Design notes on a minibinder for an N-end rule aminoacyl transferase C-terminal domain

The surface covered by this binder is mostly one face of a target helix, rich in lysine, with a tryptophan near one end and an aspartate and a histidine further along. A neighbouring stretch of small and polar residues borders it on one side, and an arginine on a strand, with a lysine and a glutamate on a loop, lies at its far edge. The target is the N-end rule aminoacyl transferase C-terminal domain-containing protein from a member of the Parcubacteria group. The binder is a 63-residue minibinder whose two helices are joined by a short loop. Both the structures and the outcomes below were computed, not measured.

Target sequence: MSDMSYLNWDTKIIGDISPDHIEGLYSAGYVFTRVGHGIMNKTRSFRVHLDTFELSSENRRILRKSEQIEMRREVIPYLDYDWKVGKMAKDFYHAHGADFSANKVKEIVTEPEKTNFTTLLVFKDKTTARDIGYAICYETENIIHYSYPFYKEEPSEPSRGLGMMTLMLIWSKKSGKSLAYLGSLQRPSDTYKLQFKGGEWFDGERWQTDTTALRTILKP

Starting binder sequence: MKLTPEELAIIERVYNLLNRAFFEADRLFEANGYTEDDPEKEDIQKAIFDANEAADDLIEKNS

This is the structural model for those sequences.
Amino acid sequence: MSDMSYLNWDTKIIGDISPDHIEGLYSAGYVFTRVGHGIMNKTRSFRVHLDTFELSSENRRILRKSEQIEMRREVIPYLDYDWKVGKMAKDFYHAHGADFSANKVKEIVTEPEKTNFTTLLVFKDKTTARDIGYAICYETENIIHYSYPFYKEEPSEPSRGLGMMTLMLIWSKKSGKSLAYLGSLQRPSDTYKLQFKGGEWFDGERWQTDTTALRTILKP
Amino acid sequence: MKLTPEELAIIERVYNLLNRAFFEADRLFEANGYTEDDPEKEDIQKAIFDANEAADDLIEKNS
Repeated sequence: MSDMSYLNWDTKIIGDISPDHIEGLYSAGYVFTRVGHGIMNKTRSFRVHLDTFELSSENRRILRKSEQIEMRREVIPYLDYDWKVGKMAKDFYHAHGADFSANKVKEIVTEPEKTNFTTLLVFKDKTTARDIGYAICYETENIIHYSYPFYKEEPSEPSRGLGMMTLMLIWSKKSGKSLAYLGSLQRPSDTYKLQFKGGEWFDGERWQTDTTALRTILKP
Repeated sequence: MKLTPEELAIIERVYNLLNRAFFEADRLFEANGYTEDDPEKEDIQKAIFDANEAADDLIEKNS
């Protein structure tokens, strides 16, 4: 949505896409978006310091429920793209009150010259051997931005989204990354991101570890 | 090229019918034992999906 519910404090059009420059912009509260190539928006977002990240008891419970899911990393362009990937994304974002066209998803993951994103994380259910989820990411050696996750929603799998995010955090820490950016904090439903230890939120000027004000901002 | 409000409303109705047809067809296939590997199911689903995307593109051009 382009209304007040999607907070944007500033927009930059980026010419220098070197990893060090982009990492600096992420530290200043900017994130890449799907709006256009080289466009970054400053917004209220959440990141996790991976050197201090530790699994909570709830994270361990979610991982046990997600043991059938495995994650693999694919560099964009995603050569195995199929129309069902775009359909999954379109359906997922529609169910969550957003528009994300299947053609835009295809462009982002198959045409590297037209996208800000570098990486597609692919989540497979080992018991069915089927891909059940994806996450469009910007990735350097030092950071990952878990930007646009989407998955097939199953009533029997109510924790699938959280399982995917937790697997990504574990992988990112093991890979030696310093920071994982978990996306914007716009709505009460984003509060689940606060469960991850080592987290900070961007208040418009700096990264904050105290979530008291944030929880008030995100209240219904 | 701009559509009139009346023409756009027609395209939006077609979009909604195609979207519904996709989900109802998917439900019928699953209820009758079809799998994701069944080529007739996939062919029908892709045809509906492509038509729905064509309607969506027209709506976006005229919004």

In the starting model, binder Phe22 on helix 1 and binder Phe49 on helix 2 both lay against target Trp83 and Lys87, with Phe49 also reaching Ala102. Binder Gln45 and Lys46 covered Trp83 as well. Acidic binder residues ringed this core: Glu42 paired with target Lys84, Glu53 and Asp56 with Lys90, and Glu36 and Asp37 in the loop with Arg130, Glu36 also reaching Lys152. Each variant was compared with the incumbent, the best design up to that point.

The first variant carried a single change, D50N. Asp50 sits on helix 2 of the binder and had no lasting contact with the target. Owing to D50N, the complex was predicted to strengthen. Asn50 did not reach the target either, so the contacts do not explain the gain. The change was kept, and this design became the incumbent.

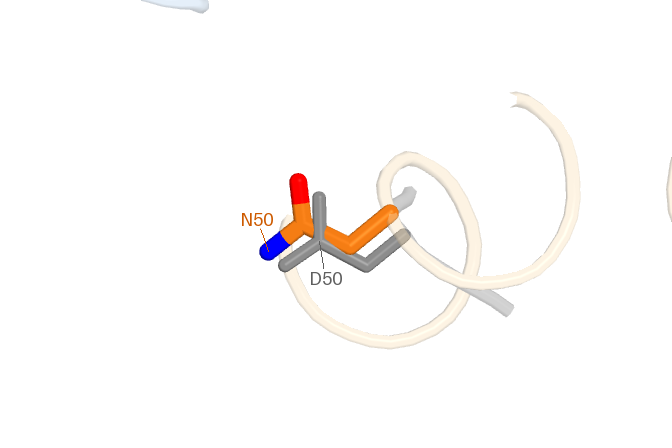
Close-up of D50N, with the old side chain in gray and the new one in orange; no target residue, which would be blue, is close enough to be drawn. Here and below, any dashes link polar atoms that lie close in one sampled model; the text follows the consensus of the predictions, so the two can differ.

The next variant was E42Y. Glu42, on helix 2, formed a salt bridge with target Lys84, though target Asp82 was also nearby. Computed against the incumbent, E42Y came out negative for predicted binding. The model gave no reliable placement for Tyr42. A likely reason is that tyrosine, being neutral, cannot replace the charge pairing with Lys84. The incumbent kept Glu42.

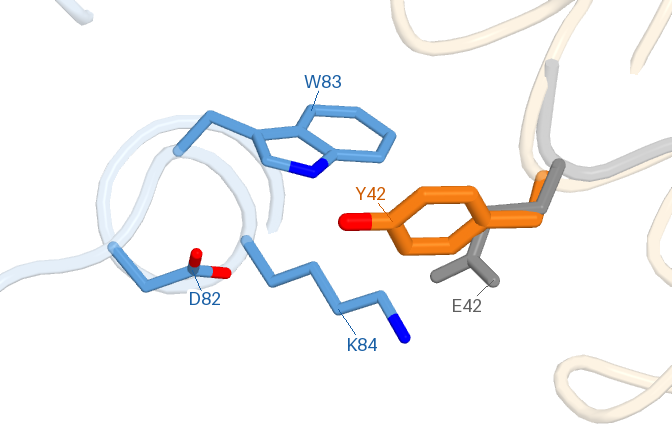
Close-up of E42Y laid onto the earlier design's pose, with target residues Asp82, Trp83 and Lys84.

Three changes were then made together: N19D, F22E and K46I. On helix 1, Asn19 hydrogen-bonded to target Lys90 and Phe22 lay against Lys87 and Lys90. On helix 2, Lys46 rested on Trp83. Scoring of the trio against the target placed it below the incumbent in predicted binding. None of the three new side chains could be placed with confidence. Loss of the aromatic ring at position 22 may have hurt, but the changes were not tested apart. All three were dropped.

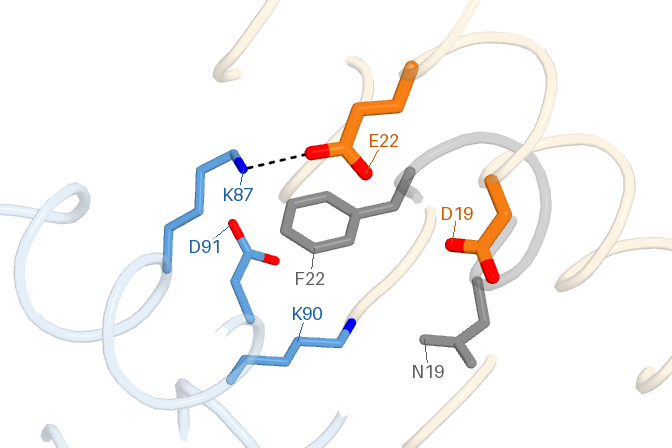
Close-up of F22E and N19D, with target residues Lys87, Lys90 and Asp91.

Another triple variant combined F23W, E53L and E60L. Phe23, on helix 1, lay against target Lys90 and His94. Glu53, on helix 2, had a salt bridge with Lys90, contact with Ala102 and Asn103, and hydrogen bonds to Asn103 from both its side chain and its backbone. Glu60, further along helix 2, had no settled contact. Owing to these changes together, the complex was predicted to weaken greatly. No dependable pose emerged for the new residues. Leucine at 53 gives up both the charge and the polar side chain, which may have contributed, though the larger Trp23 could equally be at fault. The incumbent was unchanged.

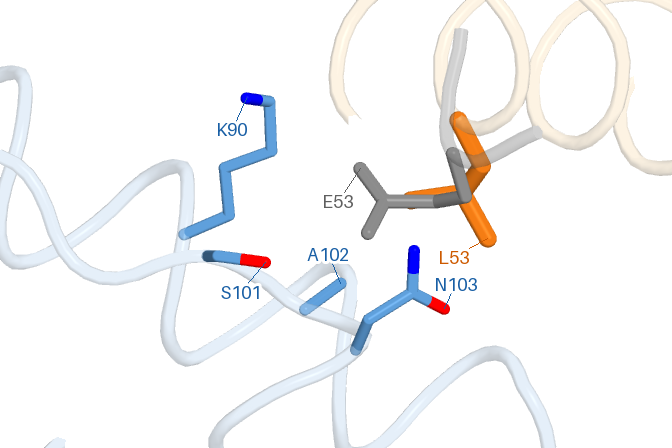
Close-up of E53L, with target residues Lys90, Ser101, Ala102 and Asn103.

Position 53 was changed again in the next variant, which paired F22Y with E53M. Phe22 still lay against target Lys87 and Lys90, and Glu53 still held the salt bridge and hydrogen bonds just described. Computed against the incumbent, the pair was strongly positive for predicted binding. Tyr22 hydrogen-bonded to Lys87 and Asp91 while resting on Lys90 and Asp91. Met53 lost the salt bridge but lay against Lys90, Ala102 and Asn103, and its backbone kept a hydrogen bond to Asn103. Elsewhere, Phe49 now touched Lys90 and Glu60 hydrogen-bonded to Ser101. Tyrosine probably helped by adding a hydroxyl to an aromatic ring, but this variant alone could not divide the credit. Both changes were carried forward with D50N.

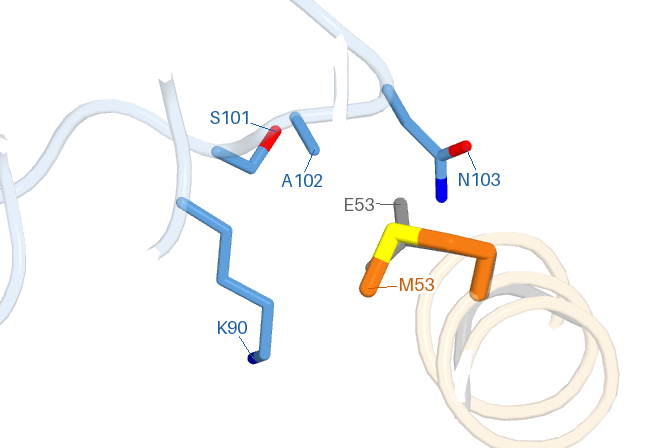
Close-up of E53M, with target residues Lys90, Ser101, Ala102 and Asn103.

N19D returned, this time with N32A and N52Q. Asn19 hydrogen-bonded to target Lys90, Asn32 on helix 1 did not reach the target, and Asn52 on helix 2 only grazed Lys90. Scoring of this trio against the target placed it far below the incumbent in predicted binding. Asp19 did form a salt bridge with Lys90, but it also sat near the acidic Asp91. Meanwhile Tyr22 lost its hydrogen bonds to Lys87 and Asp91 and its contact with Lys90, moving against Trp83. That loss may account for much of the drop, though which change caused it is unknown. None was kept.

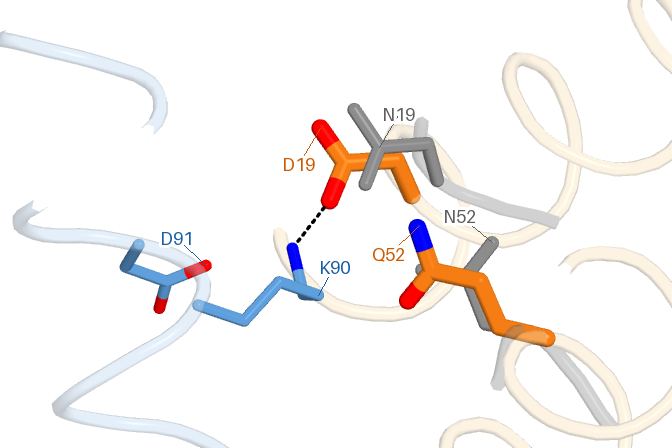
Close-up of N19D and N52Q, with the old binder laid onto the new pose and target residues Lys90 and Asp91.

N52Q was next combined with R13Q. Arg13, on helix 1, was clear of the target, and Asn52 made only its slight contact with Lys90. Owing to the two changes, the complex was predicted to weaken greatly. Gln52 gained a hydrogen bond to target Lys87, yet the whole binder shifted. Tyr22 lost its hydrogen bond to Lys87 and its contact with Lys90, and Asn19 exchanged its bond to Lys90 for one to Lys87. The new bond apparently did not repay what the shift cost. The incumbent retained Arg13 and Asn52.

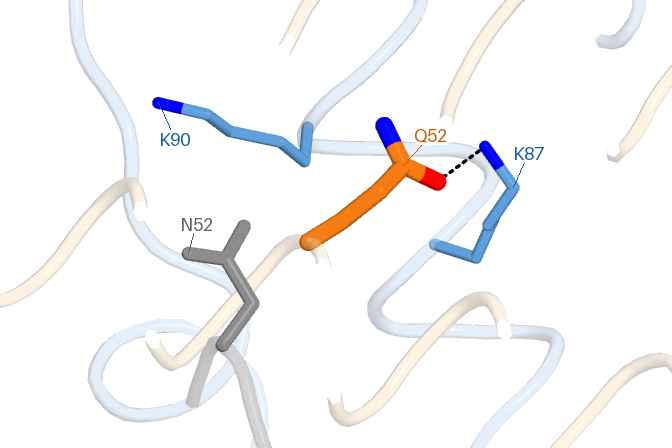
Close-up of N52Q, with target residues Lys87 and Lys90.

The following variant joined I11M, K41Y and Q45M. Ile11 on helix 1 and Lys41 on helix 2 had no lasting target contact, while Gln45 on helix 2 now made only light contact with target Trp83 and Lys87. Computed against the incumbent, the trio was flat for predicted binding. Tyr41 hydrogen-bonded to and lay against Lys87, and Met45 settled on Trp83. In exchange, Glu36 lost its salt bridge with Lys152, Glu42 lost the one with Lys84, and Met53 left Lys90. New nonpolar and aromatic contacts may simply have offset the lost charge pairs. The incumbent was left as it was.

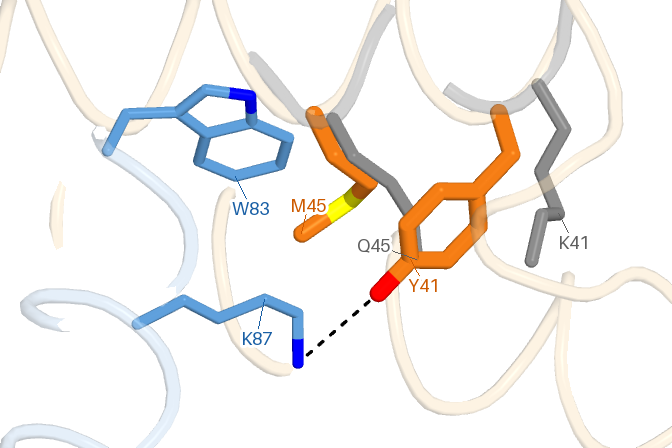
Close-up of Q45M and K41Y, with target residues Trp83 and Lys87.

D37Q and K46Y were tried together. Asp37, in the loop, formed a salt bridge with target Arg130, and Lys46 lay against Trp83. Scoring of the pair against the target placed it far below the incumbent in predicted binding. Gln37 made only slight contact with Arg130, while Tyr46 still covered Trp83. Phe49 also lost its contact with Lys90, and a hydrogen bond to Ser101 passed from Glu60 to Asp56. A neutral glutamine cannot keep the salt bridge with Arg130, a plausible part of the loss, but Tyr46 was not ruled out as a cause. Neither change went forward.

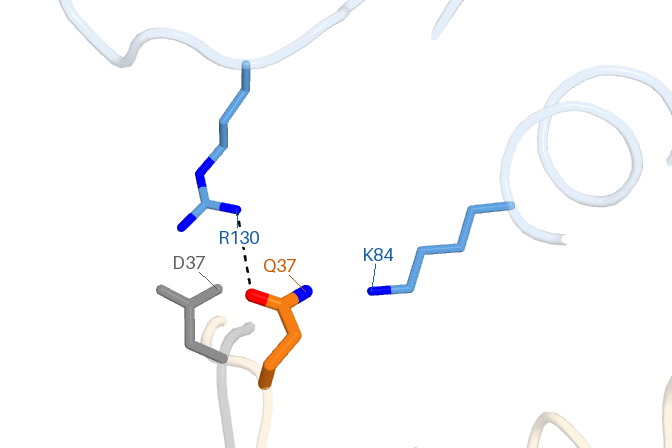
Close-up of D37Q, with target residues Lys84 and Arg130.

Y22W was tested alone. Tyr22 hydrogen-bonded to target Lys87 and Asp91 and lay against Lys90 and Asp91. Owing to Y22W, the complex was predicted to weaken greatly. Trp22 had no trustworthy placement. Tryptophan keeps an aromatic surface but is bulkier and lacks the tyrosine hydroxyl, so it may not fit the same space or bonds. Tyr22 stayed.

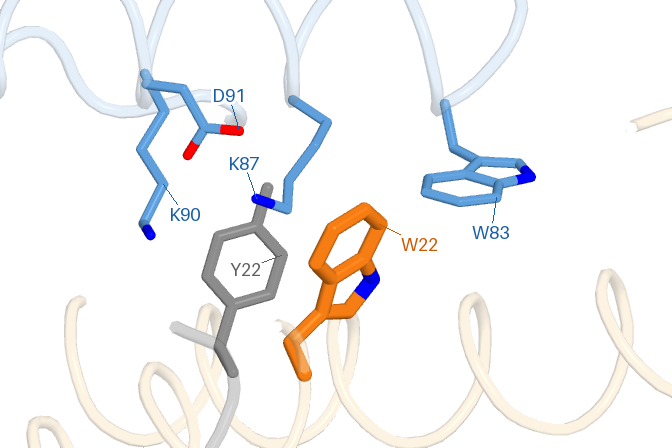
Close-up of Y22W, with target residues Trp83, Lys87, Lys90 and Asp91.

Another single change, P39K, fell near the start of helix 2, where Pro39 made no settled contact with the target. Computed against the incumbent, P39K was flat for predicted binding. Lys39 did not reach the target either, which is consistent with the lack of effect. The incumbent kept Pro39.

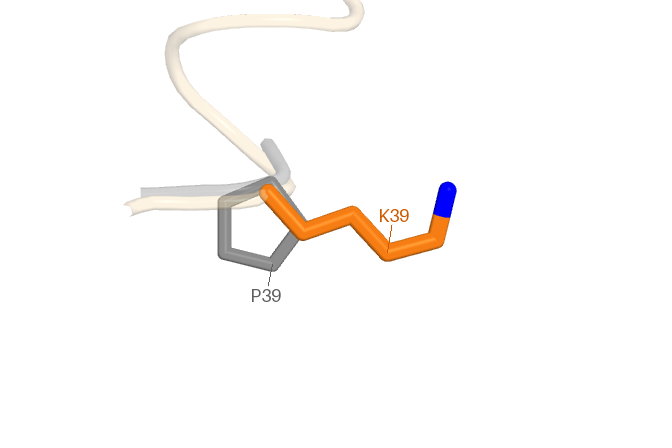
Close-up of P39K; no target residue is close enough to be drawn.

Y15F, D26E and M53Q came as a set. On helix 1, Tyr15 made slight contact with target Lys90, and Asp26 formed a salt bridge with Lys87 despite the nearby Asp91. Met53 lay against Lys90, Ala102 and Asn103, with its backbone bonded to Asn103. Scoring of the set against the target placed it far below the incumbent in predicted binding. The new side chains had no reliable pose. Swapping nonpolar Met53 for a polar glutamine may have weakened the packing, but the set does not isolate it. All three changes were set aside.

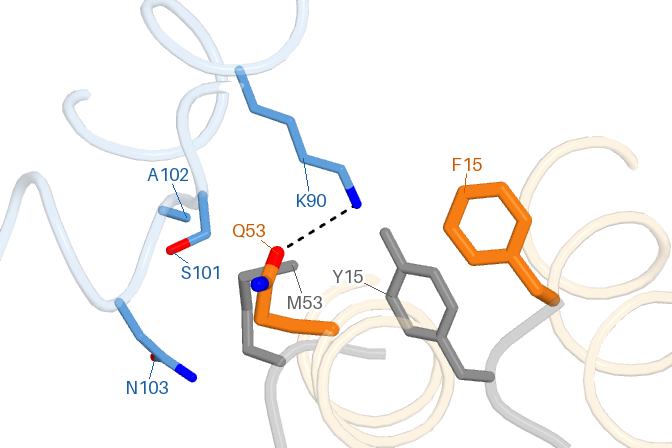
Close-up of M53Q and Y15F, with target residues Lys90, Ser101, Ala102 and Asn103.

Position 22 was revisited alone with Y22R, replacing the tyrosine that bonded to target Lys87 and Asp91. Owing to Y22R, the complex was predicted to weaken. Arg22 formed a salt bridge with Asp91 and still touched Lys90, but it brought a positive charge close to both Lys87 and Lys90, and that repulsion probably outweighed the new pairing. Asn19, Phe23 and Met53 also lost contacts with Lys90, while Tyr15 gained some. The incumbent was retained.

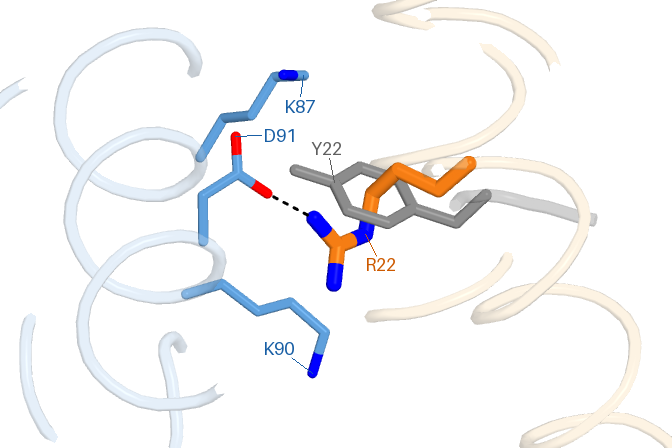
Close-up of Y22R, with target residues Lys87, Lys90 and Asp91.

Y22F restored the starting residue at this position while leaving Met53 in place, so it tested the tyrosine by itself. Computed against the incumbent, Y22F came out negative for predicted binding. Phe22 lay against target Lys87 and Lys90 but made no hydrogen bonds there. Met53 lost its contact with Lys90, and Glu60 lost its bond to Ser101 and came near the acidic Glu107. The missing hydroxyl is the likely reason, and the result suggests that tyrosine supplied part of the earlier gain from F22Y with E53M. Tyr22 remained.

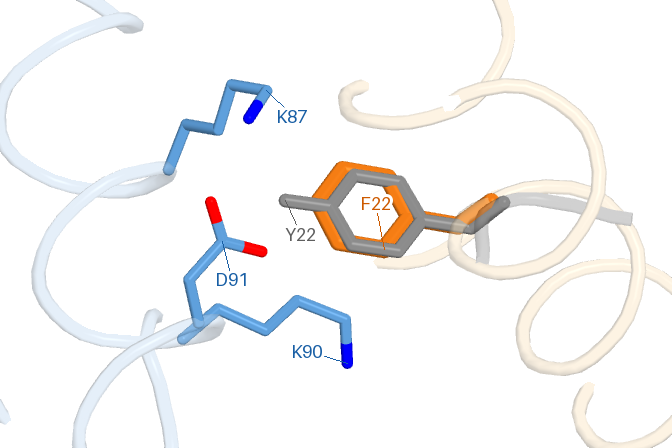
Close-up of Y22F, with target residues Lys87, Lys90 and Asp91.

Three changes on helix 2 followed: Q45A, F49L and D56H. Gln45 lightly touched target Trp83 and Lys87. Phe49 lay against Trp83, Gly86, Lys87, Lys90 and Ala102, the broadest contact in the interface, and Asp56 only brushed Ser101 and Asn103. Scoring of the three against the target placed them far below the incumbent in predicted binding. None of the replacements could be positioned with confidence. Leucine lacks the ring that Phe49 spread across this surface, a plausible cause, though not a separated one. The incumbent kept all three original residues.

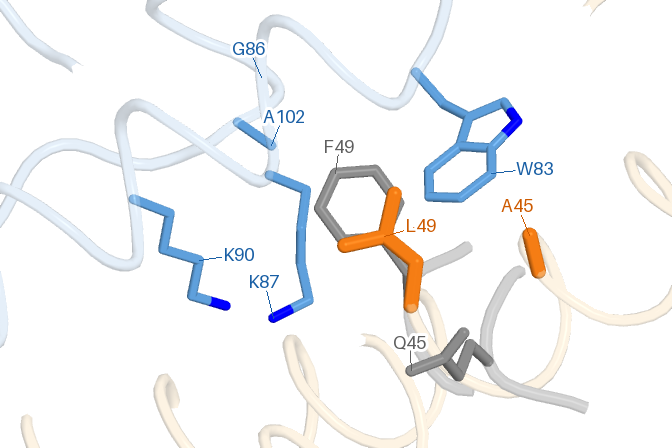
Close-up of F49L and Q45A, with target residues Trp83, Gly86, Lys87, Lys90 and Ala102.

E7Q, R20K and D57L were made together. Glu7 and Arg20, both on helix 1, had no lasting contact with the target, and Asp57 on helix 2 only skimmed target Asn103. Owing to the three changes, the complex was predicted to strengthen. Gln7 and Lys20 still did not reach the target, while Leu57 lay firmly against Asn103. The larger nonpolar side chain may have improved the packing there, but the changes were never separated. All three were adopted.

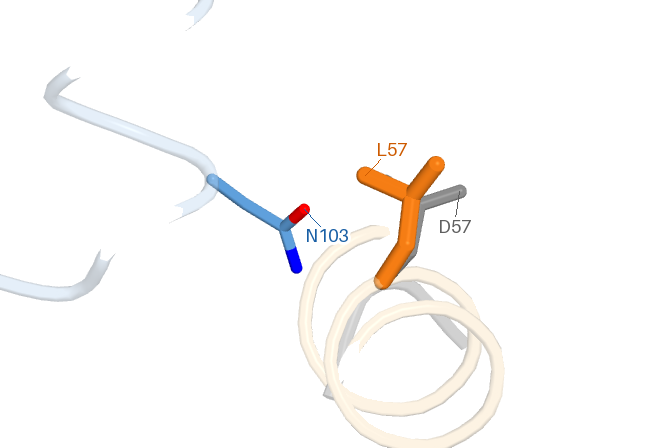
Close-up of D57L, with target residue Asn103.

This last variant was the best design overall, carrying D50N, F22Y, E53M, E7Q, R20K and D57L. It was predicted to bind far better than the starting design, with a confidently modelled interface.

Final binder sequence: MKLTPEQLAIIERVYNLLNKAYFEADRLFEANGYTEDDPEKEDIQKAIFNANMAADLLIEKNS

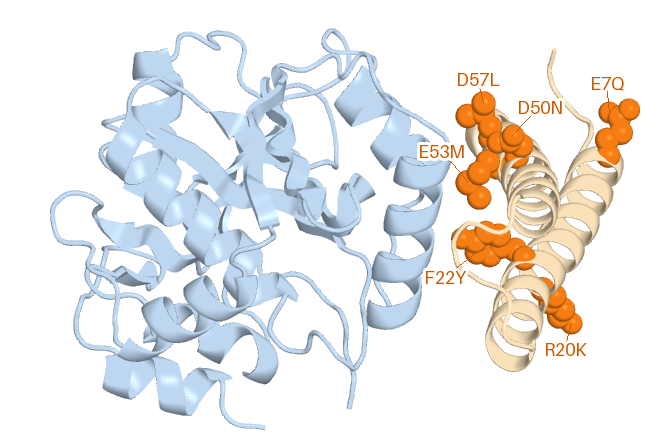
The whole final complex, with the target in pale blue, the binder in pale orange, and the side chains that differ from the start shown as orange spheres.

Taken together, the predictions favor a binder that lays an aromatic and nonpolar core along the target's lysine-rich helix and surrounds it with well-placed acids. Position 22 gave the clearest lesson. Tyrosine, which combines a ring with a hydroxyl, was favored over phenylalanine, tryptophan and arginine, each tested alone, as it could rest on Lys90 and hydrogen-bond to Lys87 and Asp91. Position 49 appears to want a broad aromatic side chain across Trp83, Lys87, Lys90 and Ala102, although leucine was tried there only alongside other changes. Position 53 accommodated methionine against Ala102 and Asn103 in the best design, and leucine at 57 may add to that packing; neither was credited on its own.

Around this core, the predictions favor keeping an acid at 42 to pair with Lys84, a point supported by a single change. Asp26 facing Lys87, and Glu36 and Asp37 facing Arg130, fit the same charge logic with less direct evidence. Asn19, bonded to Lys90, was best left alone in the combinations tried.

What to avoid follows from the same surface: positive charge set against Lys87 and Lys90, neutral replacements for acids that pair with the target's basic residues, and extra bulk at 22. A new contact is also no guarantee of a gain, because several variants formed one while losing others. Finally, D50N was predicted to help without touching the target, so positions away from the interface can matter for reasons the contacts do not show.